Side-chain preferences of a nanobody modelled against an Asp23/Gls24 family protein

The starting design is a 125-residue nanobody that sits across two helical stretches and an adjoining loop of its target, an Asp23/Gls24 family envelope stress response protein from Mycoplasmatota. Every structure and every effect on binding described here comes from computation, not experiment.

Target sequence: MNWINVSYNSNQTYIVQESALLNAIELVISSAKNVIKSSVPKLEIDPDHSNLNILIEIKLKNITKEHDPYSIVKDLTFDIEESVRALIDKKPKNVQVILLDIY

Starting nanobody: DVQLVESGGGLVQPGGSLRLSCAASGFDKYIRWMGWFRQAPGKEREFIGAISLIHGRIYYADSEQGRFTISRDNSKNTLYLQMNSLRPEDTAVYYCAKGYSGEDGFRRAERYDYWGQGTLVTVSS

A model of the two together, with the target as the first chain:
């Protein structure tokens, strides 16, 4: 459906489909300790297909003193940004994290 | 349950090279980082570099000067540290470690849950 164009030389591009970005982001979320995904991540790809904004909704569980909610959200955001950068060779424009609940 | 075994240490002359290996076994769904640290006598463990097991990006310590290269063989679950142009001040016990993901957590020894026993590297004439 939607996609990002990634340039790798002056005349060449490759395409990263939205589904590949979704899979990478969902892998980060599913691998994060204490995090429950509450909805499918929402990706807003720019009209020129150059970059995207990301919105995720999560809940946190089993919080410990070593992993406070702020640190967990920062760590998650970093890994999402780096996973996207691995695919499109640049950071997403924005990663919004909505924390719905803490158990 | 996760076990890490470093190998490849030894005595090397200044200017020489060594390749360290870290064989990992076991499984923890939430452990997504592998890193190399070293500890010289009387000093704290020093971060060298780390790789994310989720997205594969490699990060080096800010003090790194291009002499060390991290790589991974996914089929063998093995992390490598290639060390070139070795100097006497590189003498240390080298450790590999596994831990959680994090913005700055992969640079901090206290964020790693599993450690190997270490392999000694001595750089001397």
């Amino acid at each position: 459906m939607n996609w990002i164009n990634v340039s790798y030389n002056s005349n060449q591009t490759y395409i990263v489909q939205e589904s590949a970005l979704l899979n990478a982001i969902e892998l980060v979320i599913s691998s994060a300790k204490n995090v429950i995904k509450s909805s499918v991540p929402k990706l807003e790809i720019d009209p020129d297909h150059s970059n995207l904004n990301i919105l995720i909704e999560i809940k946190l569980k089993n919080i410990t003193k070593e992993h406070d909610p702020y640190s967990i959200v920062k760590d998650l955001t970093f890994d999402i940004e780096e996973s996207v950068r691995a695919l499109i060779d640049k950071k997403p424009k924005n990663v919004q994290v909505i924390l719905l609940d803490i158990y | 349950d996760v076990q890490l075994v470093e190998s490849g240490g030894g005595l090397v002359q200044p200017g020489g090279s060594l390749r360290l290996s870290c064989a990992a076994s076991g499984f923890d769904k939430y452990i997504r980082w592998m890193g190399w640290f070293r500890q010289a006598p009387g000093k704290e463990r020093e971060f060298i570099g780390a790789i994310s097991l989720i997205h594969g990006r490699i990060y080096y310590a800010d003090s790194e000067q291009g002499r060390f290269t991290i790589s991974r063989d996914n089929s063998k679950n093995t992390l490598y540290l290639q060390m070139n142009s070795l100097r006497p001040e590189d003498t240390a016990v080298y450790y590999c470690a596994k831990g959680y993901s994090g913005e700055d957590g992969f640079r901090r020894a206290e964020r790693y849950d599993y450690w190997g026993q270490g392999t000694l590297v001595t750089v001397s004439s």

Residues are numbered sequentially along each chain, not by an antibody scheme. In CDR1, Tyr30 lies along target Ser31, Ala32 and Lys33. In CDR2, Ile54 meets target Leu27 and Val28, while His55, Arg57 and Tyr59 gather around target Glu82. The nanobody's Trp33 and Tyr59 join Glu103 and Phe106 of CDR3 around target Phe78. Each candidate is built on and compared with the best design so far, called the template.

The first candidate, E103G, removes a glutamate that rests on target Phe78 and makes a backbone hydrogen bond to Asp75. The change is predicted to be beneficial and enters the template. The glycine backbone bonds to target Asp79 instead, and nanobody Trp33 loses contact with Phe78. Removing a negative charge near two aspartates plausibly outweighs the lost packing.

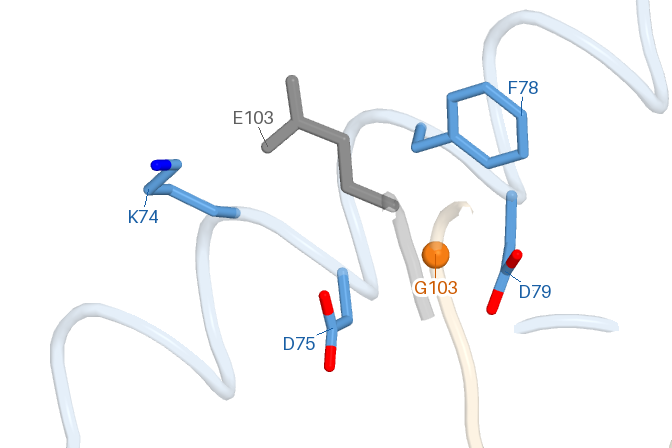
E103G beside target Asp75, Phe78 and Asp79, with the old side chain gray, the new residue orange and the target's residues blue. Only one of the repeated predictions is pictured each time, with dashes for its possible hydrogen bonds; only those that persist from model to model count as bonds in the text.

R57L replaces an arginine that touches target Glu82, Arg85 and Ala86, forming a salt bridge with the first. Predicted affinity is higher, and the change is kept. Leucine stays against Glu82 and Ala86, though nanobody Ile54 loses target Val28. Relief of repulsion from Arg85 may more than repay the salt bridge.

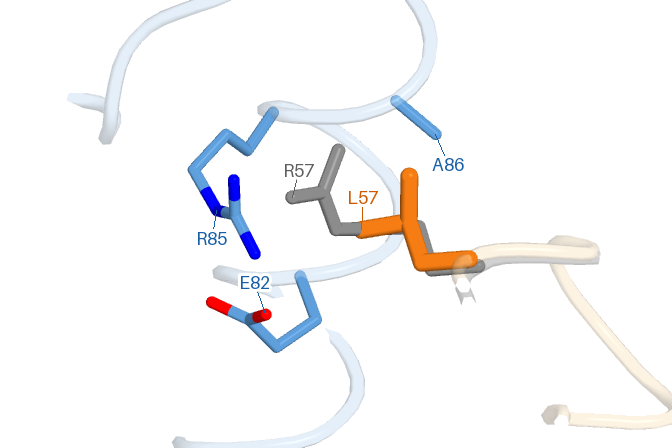
R57L with target Glu82, Arg85 and Ala86.

The next candidate pairs I54L, at a contact with target Leu27, with G103Y, at the backbone bond to target Asp79. It comes out behind in the prediction and is set aside. Leu54 reaches target Leu27, Val28 and Asp79, and Tyr103 covers target Lys74, Asp75 and Phe78. Losing the backbone bond may matter, but neither change can be blamed alone.

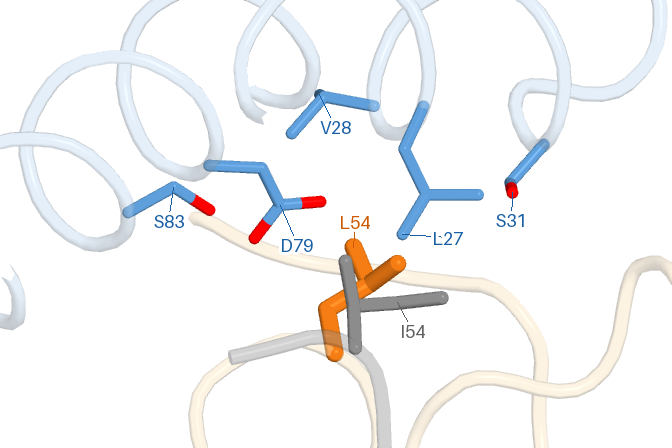
I54L with target Leu27, Val28 and Asp79.

R32K alters an arginine that leans on target Ser31 and hydrogen-bonds to its backbone. The change is predicted to be neutral, so the template stands. Lysine only grazes target Ser31, Ala32 and Asp79, suggesting that this hydrogen bond contributes little.

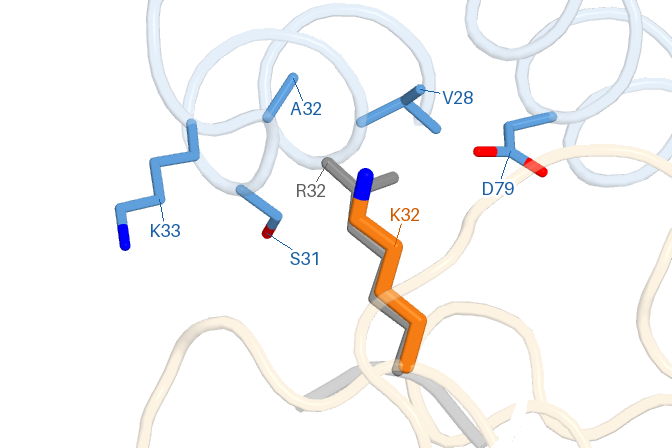
R32K with target Ser31, Ala32 and Asp79.

L57F and G103A together replace the leucine on target Glu82 and Ala86 and the glycine bonded to target Asp79. Predicted affinity is about the same, and neither is kept. Phe57 adds target Arg85, while Ala103 trades the backbone bond for contact with target Lys74 and Phe78. Gains and losses may cancel.

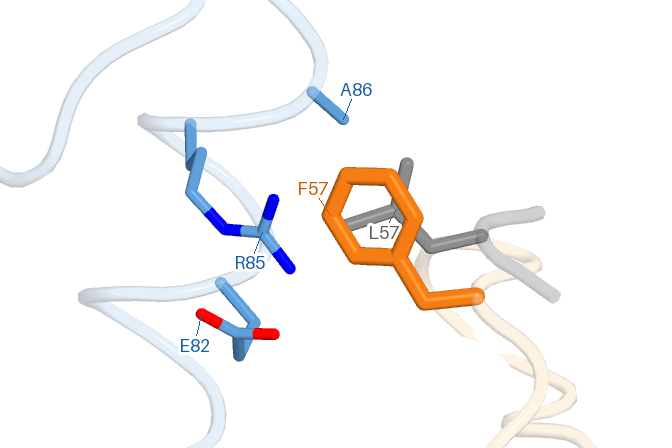
L57F with target Glu82, Arg85 and Ala86.

G102S and G103Y replace adjacent CDR3 glycines, the first just brushing target Asp75 and Asp79, the second bonded to Asp79. This candidate is a far better predicted binder and becomes the template. Both new residues make backbone hydrogen bonds to Asp75 and touch target Phe78. Ser102 also bonds to Asp79, Tyr103 reaches target Lys74, and nanobody Trp33 and Ile54 regain Phe78 and Val28, respectively. Since Tyr103 lacks its backbone bond when introduced with I54L, serine may help seat the loop, although it is not tested alone.

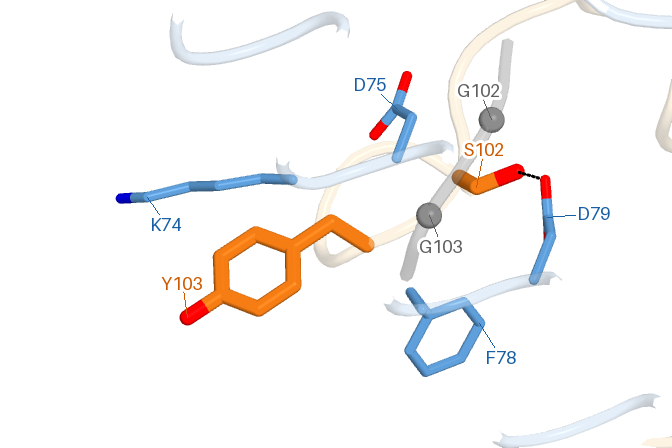
G102S and G103Y with target Lys74, Asp75, Phe78 and Asp79.

Y30L with L57F changes the tyrosine spanning target Ser31 to Lys33 and the leucine on target Glu82 and Ala86. The pair is predicted to be strongly deleterious. Leu30 retains only Ser31, while Phe57 again adds target Arg85. Reduced coverage of the target loop is a possible cause, but this candidate cannot separate the two changes.

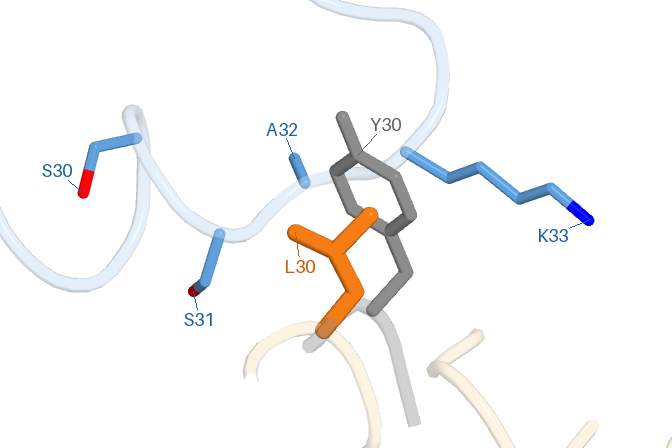
Y30L with target Ser31, Ala32 and Lys33.

I54Y puts an aromatic ring where isoleucine touches target Val28. Predicted affinity is much lower. Tyrosine leaves Val28 for target Ser31, hydrogen-bonding to its backbone. The ring is probably too bulky for a site that suits an aliphatic side chain.

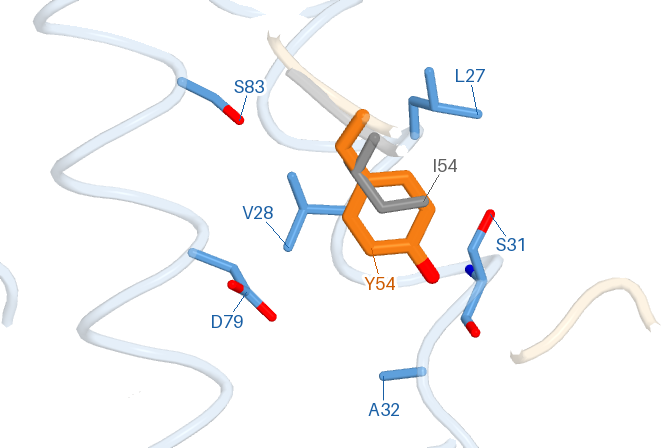
I54Y with target Leu27, Val28 and Ser31.

I54L, now alone, exchanges the same isoleucine on target Val28 for its isomer. It is predicted to be harmless, and the template keeps Ile54. Leucine touches target Asp79 instead, so similar size and character may count for more than the exact contact.

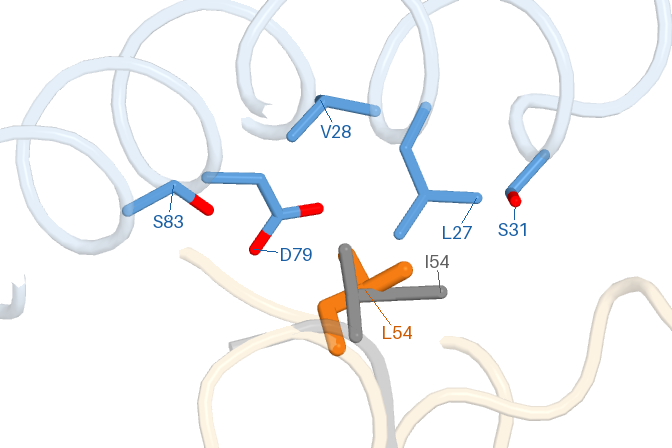
I54L with target Val28, Ser31 and Asp79.

I54V and L57H alter the nanobody's contacts with target Val28 and with Glu82 and Ala86, respectively. The result is a poorer predicted binder. Those contacts survive and His57 adds a hydrogen bond to the Glu82 backbone, but nanobody Ser102 loses target Phe78. Less hydrophobic surface at either changed position could be responsible.

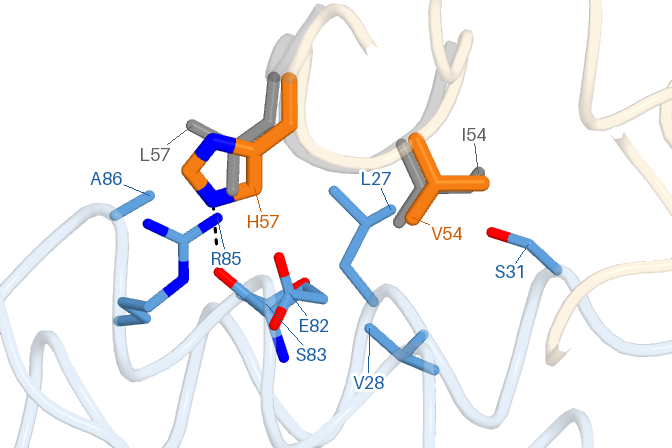
I54V and L57H with target Val28, Glu82 and Ala86.

Y30L by itself removes the ring lying along target Ser31, Ala32 and Lys33. It falls far behind in the prediction. Leucine misses Ala32, and in CDR3 Ser102 loses target Phe78 while Tyr103 loses its bond to target Asp75. The ring may therefore steady the whole pose, and its loss could account for the earlier result with L57F.

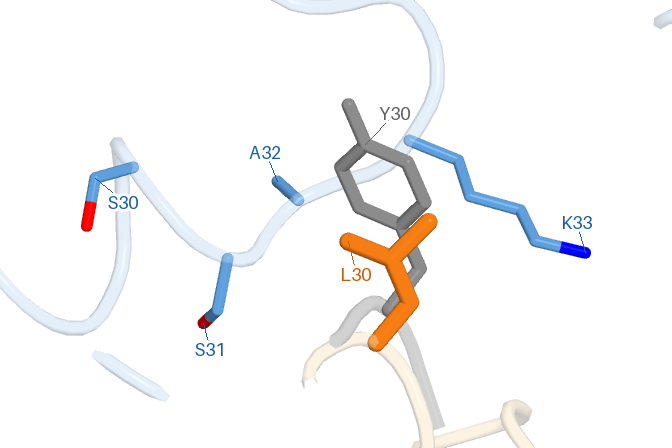
Y30L with target Ser30 through Lys33.

H55K substitutes lysine for a histidine set against target Glu82 and Ser83. The change is predicted to be very harmful. No reliable placement of this nanobody emerges, so contacts cannot explain the result. Nearby acidic residues seem not to be enough to make a flexible cation welcome.

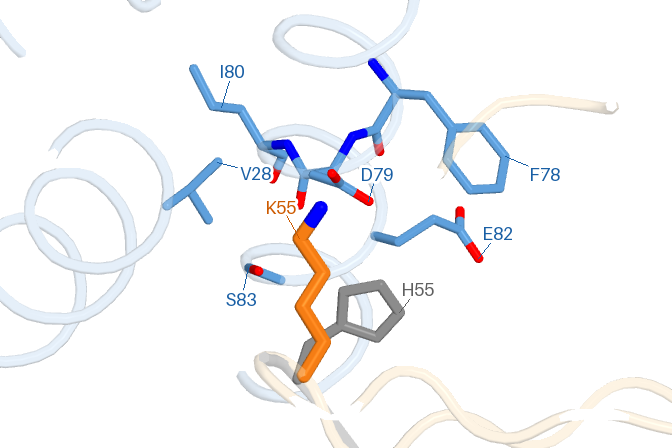
H55K laid onto the template's pose, with target Asp79, Glu82 and Ser83.

Y30W enlarges the aromatic side chain over target Ser31, Ala32 and Lys33. The candidate comes out level in the prediction, and Tyr30 stays. Tryptophan covers the same residues, which suggests that a broad ring matters more than the tyrosine hydroxyl.

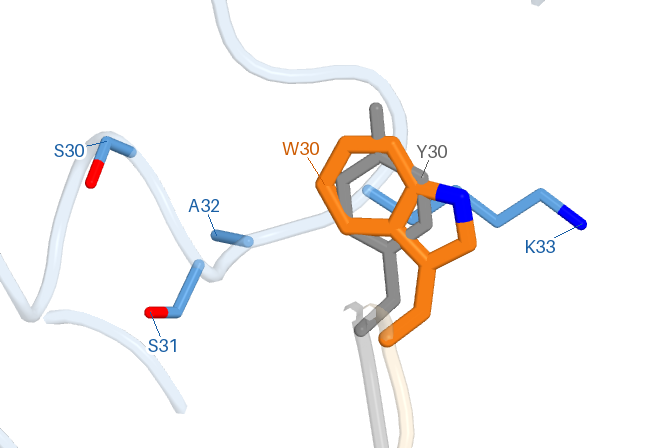
Y30W with target Ser31, Ala32 and Lys33.

Y30D replaces that same ring on target Ser31 to Lys33 with a short acid. Predicted affinity drops sharply. Aspartate touches only Lys33, and their opposite charges apparently cannot make up for the lost surface.

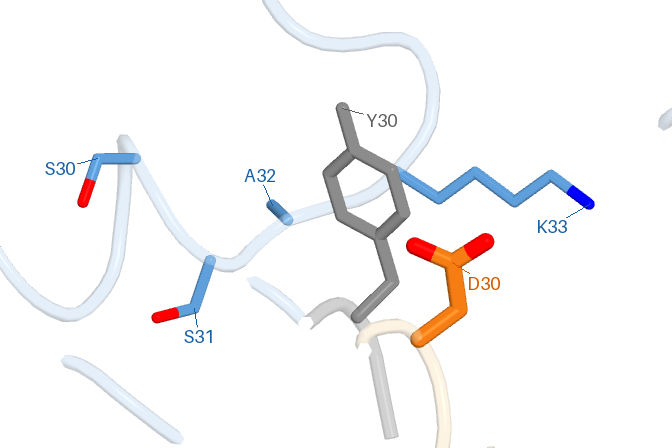
Y30D with target Ser31, Ala32 and Lys33.

Y103I changes the tyrosine lying on target Lys74, Asp75 and Phe78. This is a much poorer predicted binder. Isoleucine keeps the backbone bond to Asp75 and the contact with Phe78 but falls short of Lys74, implying that the ring's reach and flat face contribute in this template.

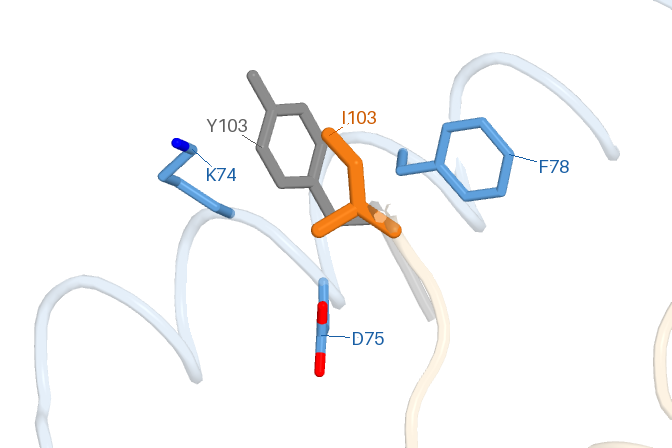
Y103I with target Lys74, Asp75 and Phe78.

Y59R replaces a tyrosine that touches target Phe78 and hydrogen-bonds to Glu82. It is predicted to be deleterious. Arginine makes neither contact and lies near target Arg85, while nanobody Leu57 loses target Ala86. Lost packing and charge repulsion probably both contribute.

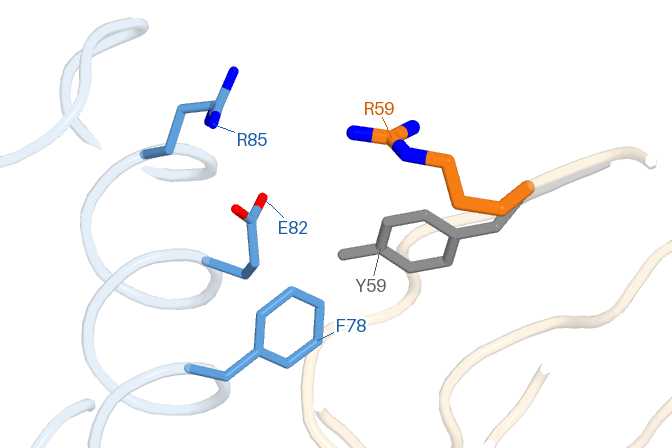
Y59R with target Phe78, Glu82 and Arg85.

L57M and Y59W change the leucine on target Glu82 and Ala86 and the tyrosine bridging target Phe78 and Glu82. The pair comes out far behind in the prediction. Both new residues keep those neighbors, but the hydrogen bond to Glu82 disappears, and nanobody His55 gains one to target Asp79. The lost bond or the larger ring may be costly, though methionine could share responsibility.

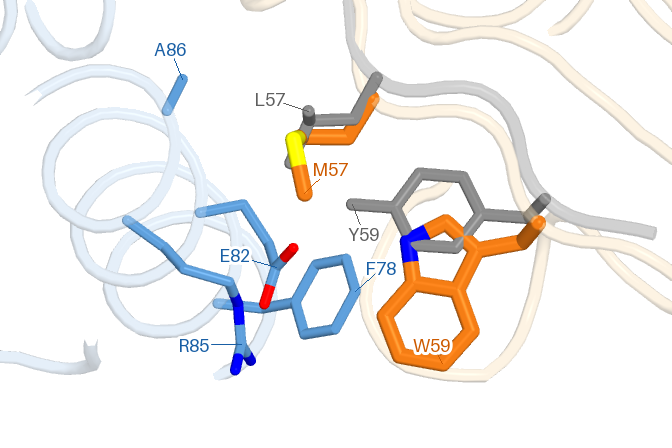
L57M and Y59W with target Phe78, Glu82, Arg85 and Ala86.

The best design overall is the template carrying R57L, G102S and E103Y, the last reached by way of glycine. It is a far better predicted binder than the start, and its interface is modelled with confidence.

Final nanobody: DVQLVESGGGLVQPGGSLRLSCAASGFDKYIRWMGWFRQAPGKEREFIGAISLIHGLIYYADSEQGRFTISRDNSKNTLYLQMNSLRPEDTAVYYCAKGYSSYDGFRRAERYDYWGQGTLVTVSS

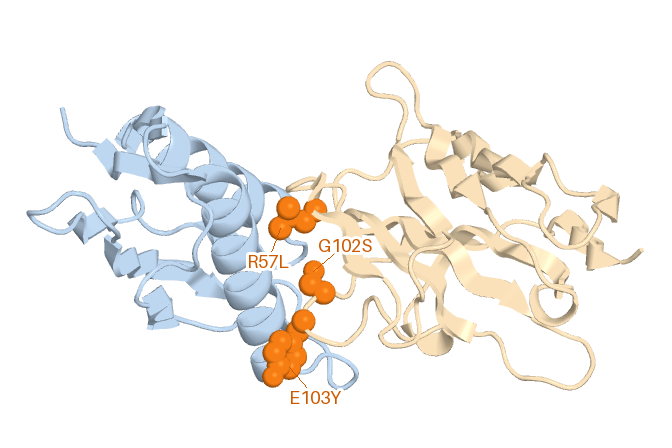
The final complex, with the target pale blue, the nanobody pale orange and the side chains that differ from the start as orange spheres.

The predictions favor a binder that surrounds target Phe78 with aromatic residues, here Trp33, Tyr59, Tyr103 and Phe106, and offers uncharged hydrogen-bonding groups to the acids beside it. Ser102 and Tyr103 together serve target Asp75 and Asp79, and Tyr59 serves target Glu82. Elsewhere on the nanobody, they favor tyrosine or tryptophan at 30, isoleucine or leucine at 54, histidine over lysine at 55 and leucine at 57, while position 32 tolerates either arginine or lysine. They disfavor smaller, nonaromatic side chains at 30, tyrosine at 54, glutamate or isoleucine at 103, and positive charge at 57 or 59, close to target Arg85.